The starting design is an antibody Fv that sits across several helices and loops of a bacterial LLM class flavin-dependent oxidoreductase.

Target sequence: MARSIFVADDERTANAYARDPRGPYGHYYASLMRKLIGNGRADLFKTGSDMRDGDVTHPFVMDSLVLSGTPPRVAEQILELRERVGPFGTLVYAGHDWADIALSRRSMELMAREVLPAVNEAIGE

Starting design: VH: QVQLVQSGAEVKKPGASVKVSCKAFGYDEDYLIIHWVRQAPGQGLEWVGWIELFFGLTNYAQKFQGRVTMTRDTSISTAYMELSRLRSDDTAVYYCAREVHPPKYLDIWGQGTMVTVSS VL: DIQMTQSPSSVSASVGDRVTIACRASESVSSFLNWYQQRPGKAPQLLIYAASKLQSGVPSRFSGSGSGTDFTLTINSLQPEDFATYYCQQGFFQPLTFGGGTKLEIK

Co-folded model of the target and the binder:
């Protein structure tokens, strides 16, 4: 299972990098959506059988595929994802980090040192 | 070669509206974000808003909420900015500019459209 | 909104001089700081993006530095065409915000 993940020391930084429609993650998904939807593949982003192509919006896709925030908030999002889709053996960290290497390195550090330990503790591992 | 060409100068009376166009040439990518930035005579740069041409997403500076509308026509790669209920302090050169991938920078600018609001 | 403060607001210098222009953001914008040159009667032109990266076609006498809140544009060995107004702009937070500008005048 793969999600785009960004961890920061504060919520404003995380939101600017990973939630803002024109931040690094917003740009990545806008480009991906344009390519796939432009080729008639809006279905690849749908989460329910009742969704129309027009329901596949940029905010919808970002909300579906991005986990972001401070370490406690990202840990919560991972646990919420696990509850919704069941246990998964591997969570692939998809980073979109060409814009700022320092923030991207910090995100990976926080993921390893704070997020994953908190998630593992919560699930009793 | 990529360039942005804007519509010509406009003279308007207070209370009227103006619609400025910005046509993109030479793009081989169709994902395009256009910012509108204005500059009153002798003043600095003031951000008005942006439009993303593929999805039609927009965002406006709070100062312009309720008076600005940005639209596009993807068939001719053109963005529009319409400003209503004009007043004399809206007199400015209005630029369109292309955003490039983060960090949100504006690499290509249109030539500017002078909008003069006078009674 | 992020406040961008440029200093000085104007500077007088001679051809061949080295000039430094400062830009301060009201909170950290990481490396998301851009510099523009605007010659009289012309549209702005991008000089520096991501704090320190030169746009294609920009002479190497221009350089940018800084991160977080404090940024600097440096022009080494000023040329006649460098007498213009310079703007910084942060691209990290919505909305985009510009500094007030620094006018570089011939002494």
């Amino acid at each position: 299972m793969a999600r785009s993940i960004f961890v920061a020391d504060d919520e404003r930084t995380a939101n600017a990098y990973a939630r803002d429609p024109r931040g690094p993650y917003g740009h990545y998904y806008a480009s991906l959506m344009r390519k796939l939807i432009g080729n008639g593949r809006a279905d690849l982003f749908k989460t329910g059988s009742d969704m129309r192509d027009g329901d596949v919006t940029h905010p919808f896709v970002m909300d579906s595929l991005v986990l972001s925030g401070t370490p406690p908030r990202v840990a919560e999002q991972i646990l919420e994802l696990r509850e919704r889709v069941g246990p998964f053996g591997t969570l692939v960290y998809a980073g979109h980090d060409w814009a700022d290497i320092a923030l991207s390195r910090r995100s990976m550090e926080l993921m390893a040192r704070e997020v994953l330990p908190a998630v593992n503790e919560a699930i009793g591992e | 070669q990529v360039q942005l060409v804007q519509s010509g100068a406009e003279v308007k009376k207070p209370g009227a509206s103006v619609k400025v166009s910005c046509k993109a040439f030479g793009y081989d990518e169709d994902y395009l974000i256009i910012h509108w930035v204005r500059q009153a005579p002798g003043q600095g740069l003031e951000w008005v808003g942006w439009i993303e041409l593929f999805f039609g997403l927009t965002n406006y500076a709070q100062k312009f909420q309720g008076r600005v509308t940005m639209t596009r026509d993807t068939s001719i790669s053109t963005a529009y900015m319409e400003l209503s209920r004009l007043r004399s302090d809206d007199t400015a050169v209005y630029y369109c500019a292309r955003e490039v991938h983060p960090p949100k920078y504006l690499d290509i600018w249109g030539q500017g459209t002078m909008v003069t609001v006078s009674s | 909104d992020i406040q961008m403060t440029q200093s000085p607001s104007s500077v007088s210098a001679s051809v061949g001089d080295r000039v430094t222009i400062a830009c301060r953001a009201s909170e950290s914008v990481s490396s998301f700081l851009n510099w523009y040159q605007q010659r009289p009667g012309k549209a702005p032109q991008l000089l520096i993006y991501a704090a320190s990266k030169l746009q294609s076609g920009v002479p190497s006498r221009f350089s940018g530095s800084g991160s977080g809140t404090d940024f600097t544009l440096t022009i080494n060995s000023l040329q006649p065409e460098d007498f213009a107004t310079y703007y910084c702009q942060q691209g990290f937070f919505q909305p985009l915000t510009f500094g007030g500008g620094t006018k570089l005048e011939i002494k």

Binder residues carry H: or L: for the heavy or light chain, target residues have no prefix, and numbering is sequential along each chain. H:I33, H:W50, H:E99 and H:K104 surround the target's loop residue R22, while H:Y31, H:F54 and H:F55 lie along the helical stretch from H27 to R34. The light chain covers R12, T13, A16 and Y17, together with A99, D100 and L103. All structures and outcomes here are computed predictions, plausible but untested by experiment.

Each design is compared with its template, the best design so far. L:P95, in CDR-L3, has no lasting contact with the target. What does P to R at position 95 do?

The design ranks better and becomes the template. L:R95 has no lasting contact either, but L:Q94 now meets D20 and H:F55 meets R34, while L:S31 loses a hydrogen bond to D100. Removing proline may let the loop settle differently.

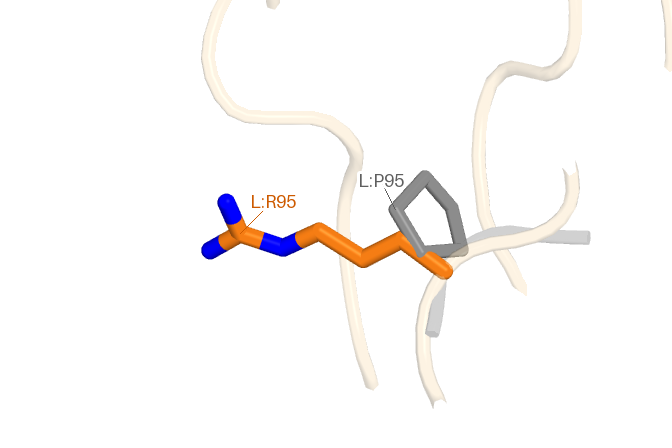
L:P95 to R, with the old side chain gray and the new one orange; target residues, blue in close-ups, are too distant to appear here. Here and below, any dashes link polar atoms that lie close in one sampled model; the description keeps to bonds found in a majority of the models.

In CDR-H3, H:P102 rests against W98. How does P to T at position 102 fare?

It ranks worse. Threonine touches both W98 and A99, and L:Q94 gains a backbone hydrogen bond to R22, but H:K104 comes close to the like charge of R22 and H:F55 leaves R34. Proline's rigidity may help position this loop.

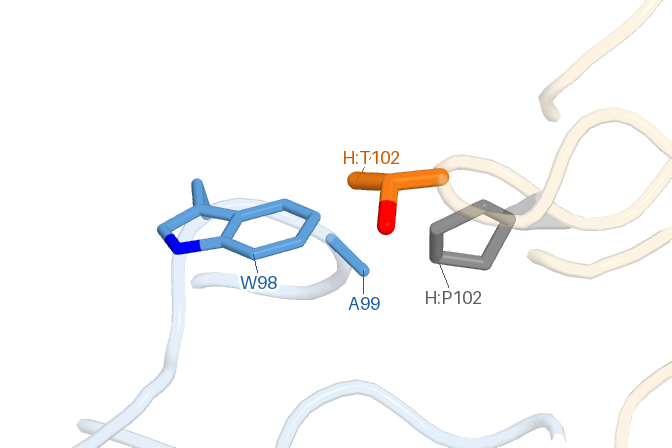
H:P102 to T, beside W98 and A99.

H:E99 forms a salt bridge with R22, and H:H101 touches R22, H27 and W98. What follows from E to D at position 99 with H to F at position 101?

The predicted effect is positive, and both substitutions enter the template. H:D99 keeps the salt bridge, H:F101 lies against G23, P24, H27, W98 and A99, and H:Y31 gains a hydrogen bond to the P21 backbone. A nonpolar ring plausibly suits this patch, although neither substitution can be credited alone.

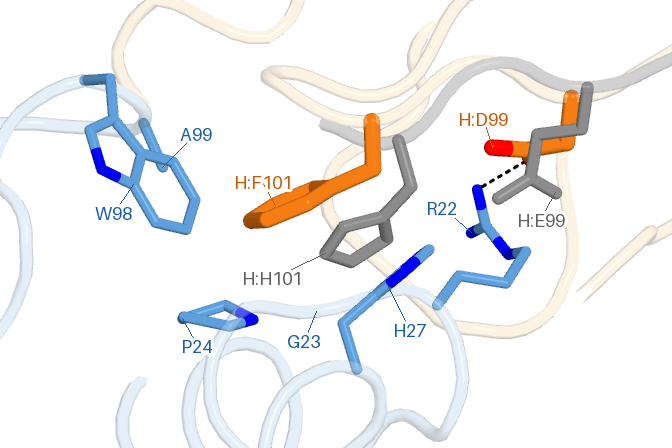
H:E99 to D and H:H101 to F, with R22, G23, P24, H27, W98 and A99.

L:S30 hydrogen-bonds to D100, while L:F92 nestles among T13, A16, Y17 and L103. What about S to D at position 30 with F to Y at position 92?

This design ranks far worse, and it cannot be placed reliably on the target. Aspartate might repel D100, or the tyrosine hydroxyl might fit poorly in a largely nonpolar site; the two effects cannot be separated.

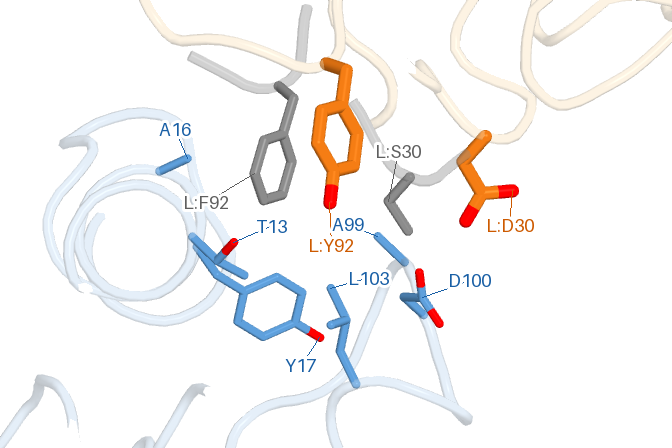
L:S30 to D and L:F92 to Y, with T13, A16, Y17, A99, D100 and L103.

H:W50 leans on P21 and R22, and L:F32 on Y17, A99 and D100. What happens with W to E at heavy position 50 and F to V at light position 32?

The result is expected to be a far weaker binder, and its position on the target is uncertain. Each substitution removes an aromatic surface from the interface, and either or both could be responsible.

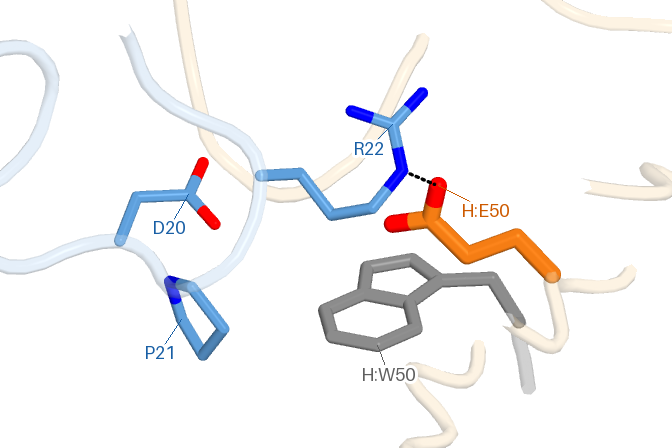
H:W50 to E, near D20, P21 and R22.

H:P103 only grazes W98 and A99. How does P to F at position 103 compare?

The predicted effect is negative. Despite its size, phenylalanine merely brushes A99. Contacts shift elsewhere: H:F55 gains R34, but H:Y31 loses its bond to P21 and H:H35 leaves R22. The substitution may disturb the loop while adding little packing.

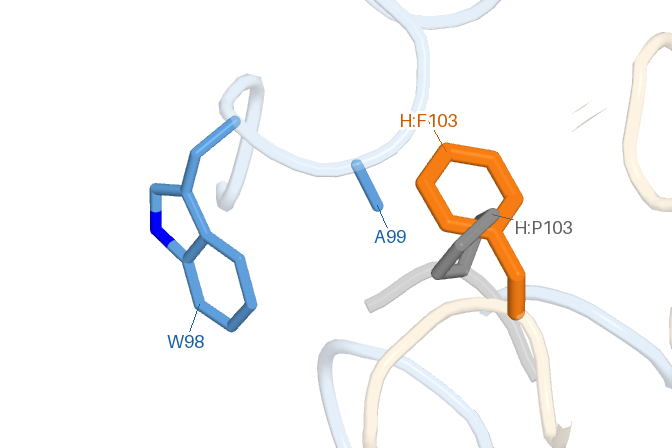
H:P103 to F, beside W98 and A99.

In CDR-H1, H:D30 lies against R34 and makes a backbone hydrogen bond to it. What is the effect of D to T at position 30?

The design ranks worse. Threonine still touches and hydrogen-bonds to R34, while L:F92 loses contact with Y17. A likely cost is the loss of negative charge beside the arginine.

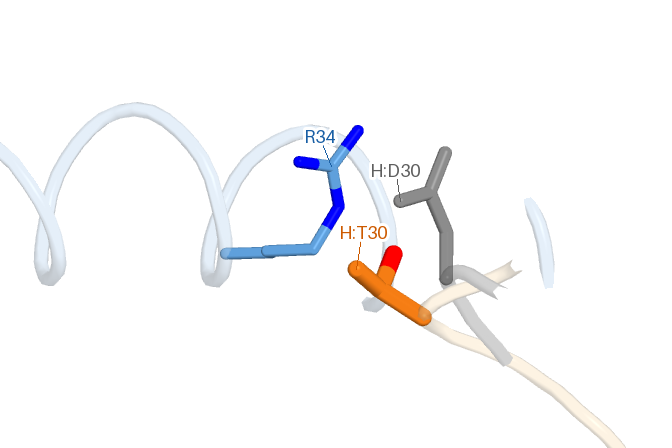
H:D30 to T, next to R34.

H:I33 touches R22, and H:F101 spans G23, P24, H27, W98 and A99. Where do I to E at position 33 and F to M at position 101 lead?

They give a design expected to be a weaker binder. H:E33 adds a salt bridge to R22, but H:M101 retains only H27 and W98, and H:Y31 loses its bond to P21. Reduced packing may outweigh the new charge pair, though the glutamate could itself be costly to bury.

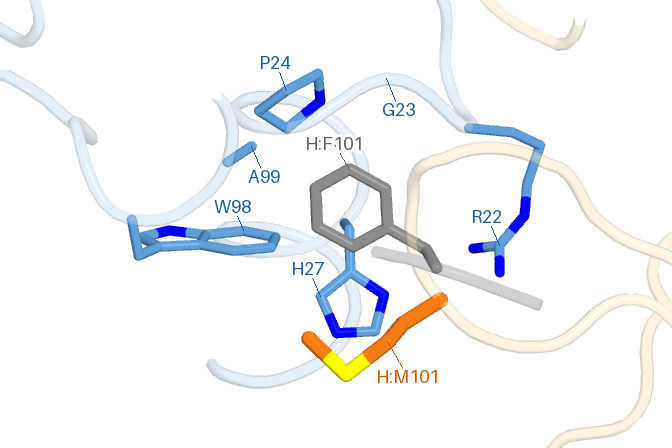
H:F101 to M, with R22, G23, P24, H27, W98 and A99.

H:W50 contacts P21 and R22, and H:F101 covers the patch around P24, H27 and A99. What comes of W to F at position 50 with F to Y at position 101?

The pair ranks worse. H:F50 keeps R22 but loses P21, H:Y101 loses A99, and H:Y31 gives up contacts with P21 and H27. Ring size or the added hydroxyl may matter, but their shares are unknown.

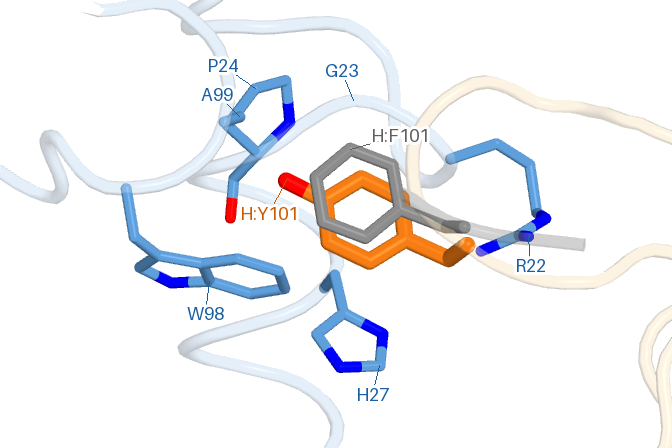
H:F101 to Y, with R22, G23, P24, H27, W98 and A99.

The template still has H:I33 against R22. What does I to F at position 33 bring?

A stronger binder is expected, and this becomes the template. H:F33 covers P21 as well as R22. Nearby, H:Y31 gains contact with G26 and a hydrogen bond to H58, and H:P103 settles onto A99. A broad ring probably fits against proline and arginine better than branched isoleucine does.

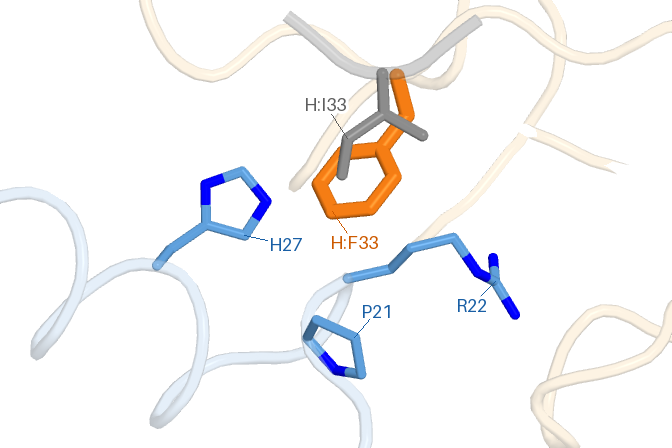
H:I33 to F, with P21, R22 and H27.

In this template, H:F101 touches G23, P24, H27 and A99. How does F to L at position 101 rank?

It ranks worse. Leucine reaches only R22 and H27, and H:P103 slips off A99. Being nonpolar seems insufficient here without the ring's breadth.

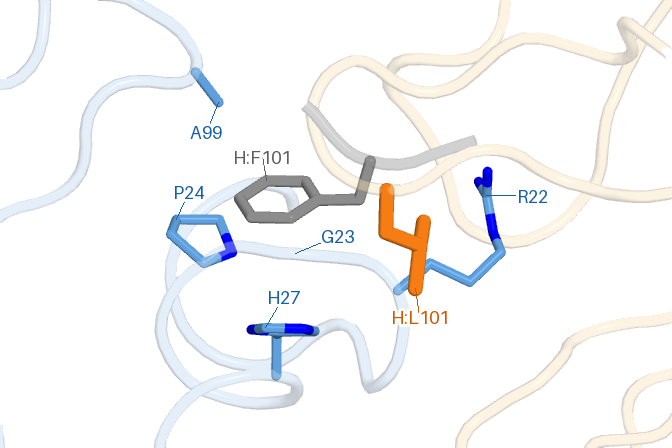
H:F101 to L, with R22, G23, P24, H27 and A99.

Starting from the same H:F101 contacts, what about F to T at position 101?

The predicted effect is negative. Threonine touches R22 and hydrogen-bonds to H27, but no longer reaches G23, P24 or A99. The polar bond apparently does not repay the lost packing.

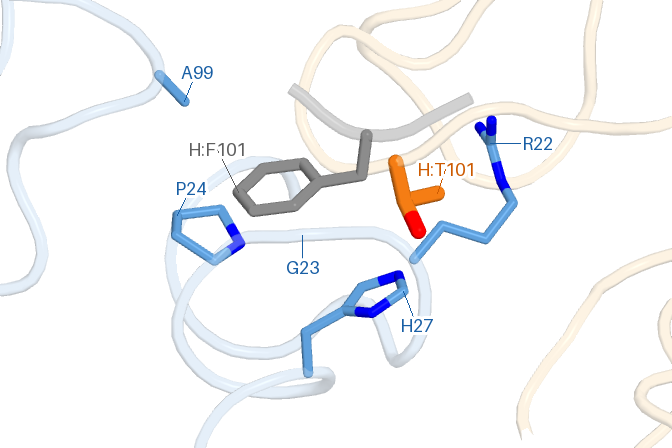
H:F101 to T, with R22, G23, P24, H27 and A99.

R22 forms a salt bridge with H:D99 and a hydrogen bond with the L:G91 backbone. What results from D to E at heavy position 99 with G to S at light position 91?

The ranking is about the same, and the template stays. Both interactions survive, and H:E99 also lies against R22. Either acid seems able to reach the arginine, and serine offers the same backbone group, though offsetting effects remain possible.

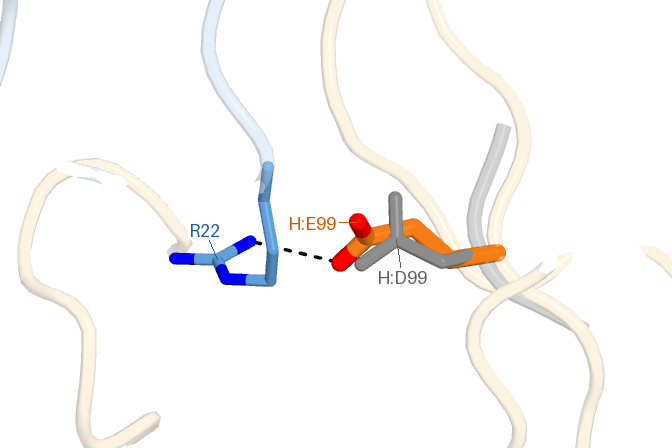
H:D99 to E, next to R22.

In CDR-L1, L:F32 rests on Y17, A99 and D100. How does F to H at position 32 fare?

The predicted effect is roughly neutral, and phenylalanine is retained. Histidine trades that packing for a hydrogen bond to D100, while L:S31 loses its own bond to D100. The gain and losses may balance.

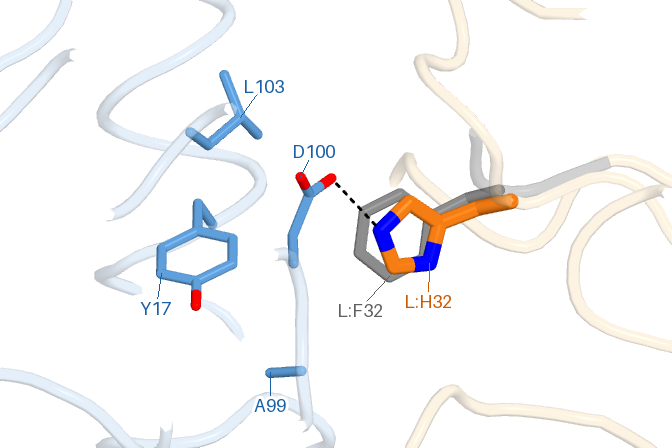
L:F32 to H, with Y17, A99, D100 and L103.

L:Q94, in CDR-L3, touches D20. What does Q to K at position 94 do?

The design ranks far worse. Lysine still touches D20 but forms no salt bridge. Elsewhere, H:P103 leaves A99, L:F32 leaves Y17, and L:S31 loses its bond to D100. Repulsion from nearby R22 is possible, but the contacts do not clearly explain so large a drop.

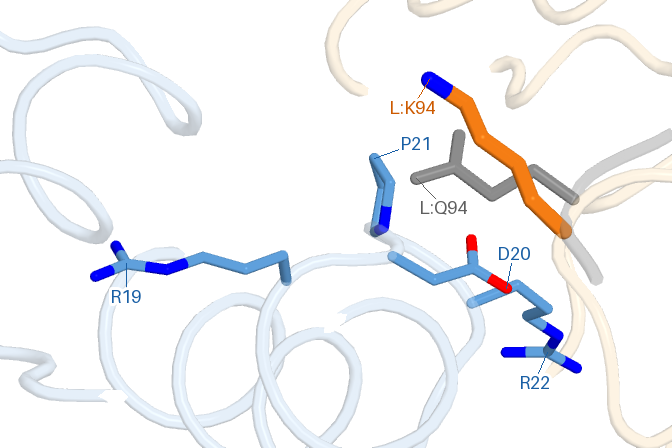
L:Q94 to K, with R19, D20, P21 and R22.

The best design overall carries L:R95, H:D99, H:F101 and H:F33. It ranks far better than the start, and its interface is predicted with confidence.

Final design: VH: QVQLVQSGAEVKKPGASVKVSCKAFGYDEDYLFIHWVRQAPGQGLEWVGWIELFFGLTNYAQKFQGRVTMTRDTSISTAYMELSRLRSDDTAVYYCARDVFPPKYLDIWGQGTMVTVSS VL: DIQMTQSPSSVSASVGDRVTIACRASESVSSFLNWYQQRPGKAPQLLIYAASKLQSGVPSRFSGSGSGTDFTLTINSLQPEDFATYYCQQGFFQRLTFGGGTKLEIK

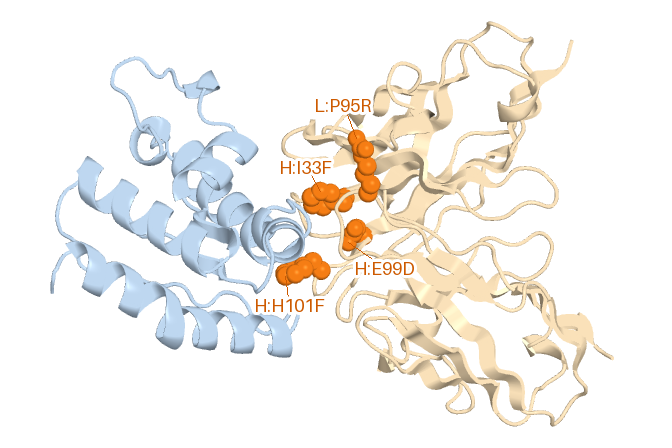
The final complex, with the target pale blue, the binder pale orange and the side chains that differ from the start as orange spheres.

The predictions favor a binder that encloses P21 and R22 with aromatic rings at H:33 and H:50, and pairs R22 with an acid at H:99. They favor phenylalanine at H:101 across G23, P24, H27 and A99, aspartate at H:30 beside R34, and prolines at H:102 and H:103. On the light chain, the preferred design keeps L:F92 against A16, Y17 and L103; L:32 accepts phenylalanine or histidine, and arginine outranks proline at L:95.

They argue against lysine at L:94, smaller nonaromatic side chains at H:101, and the pairs L:D30 with L:Y92 and H:E50 with L:V32. An added hydrogen bond or salt bridge is no assurance of a better ranking when ring packing is lost alongside it.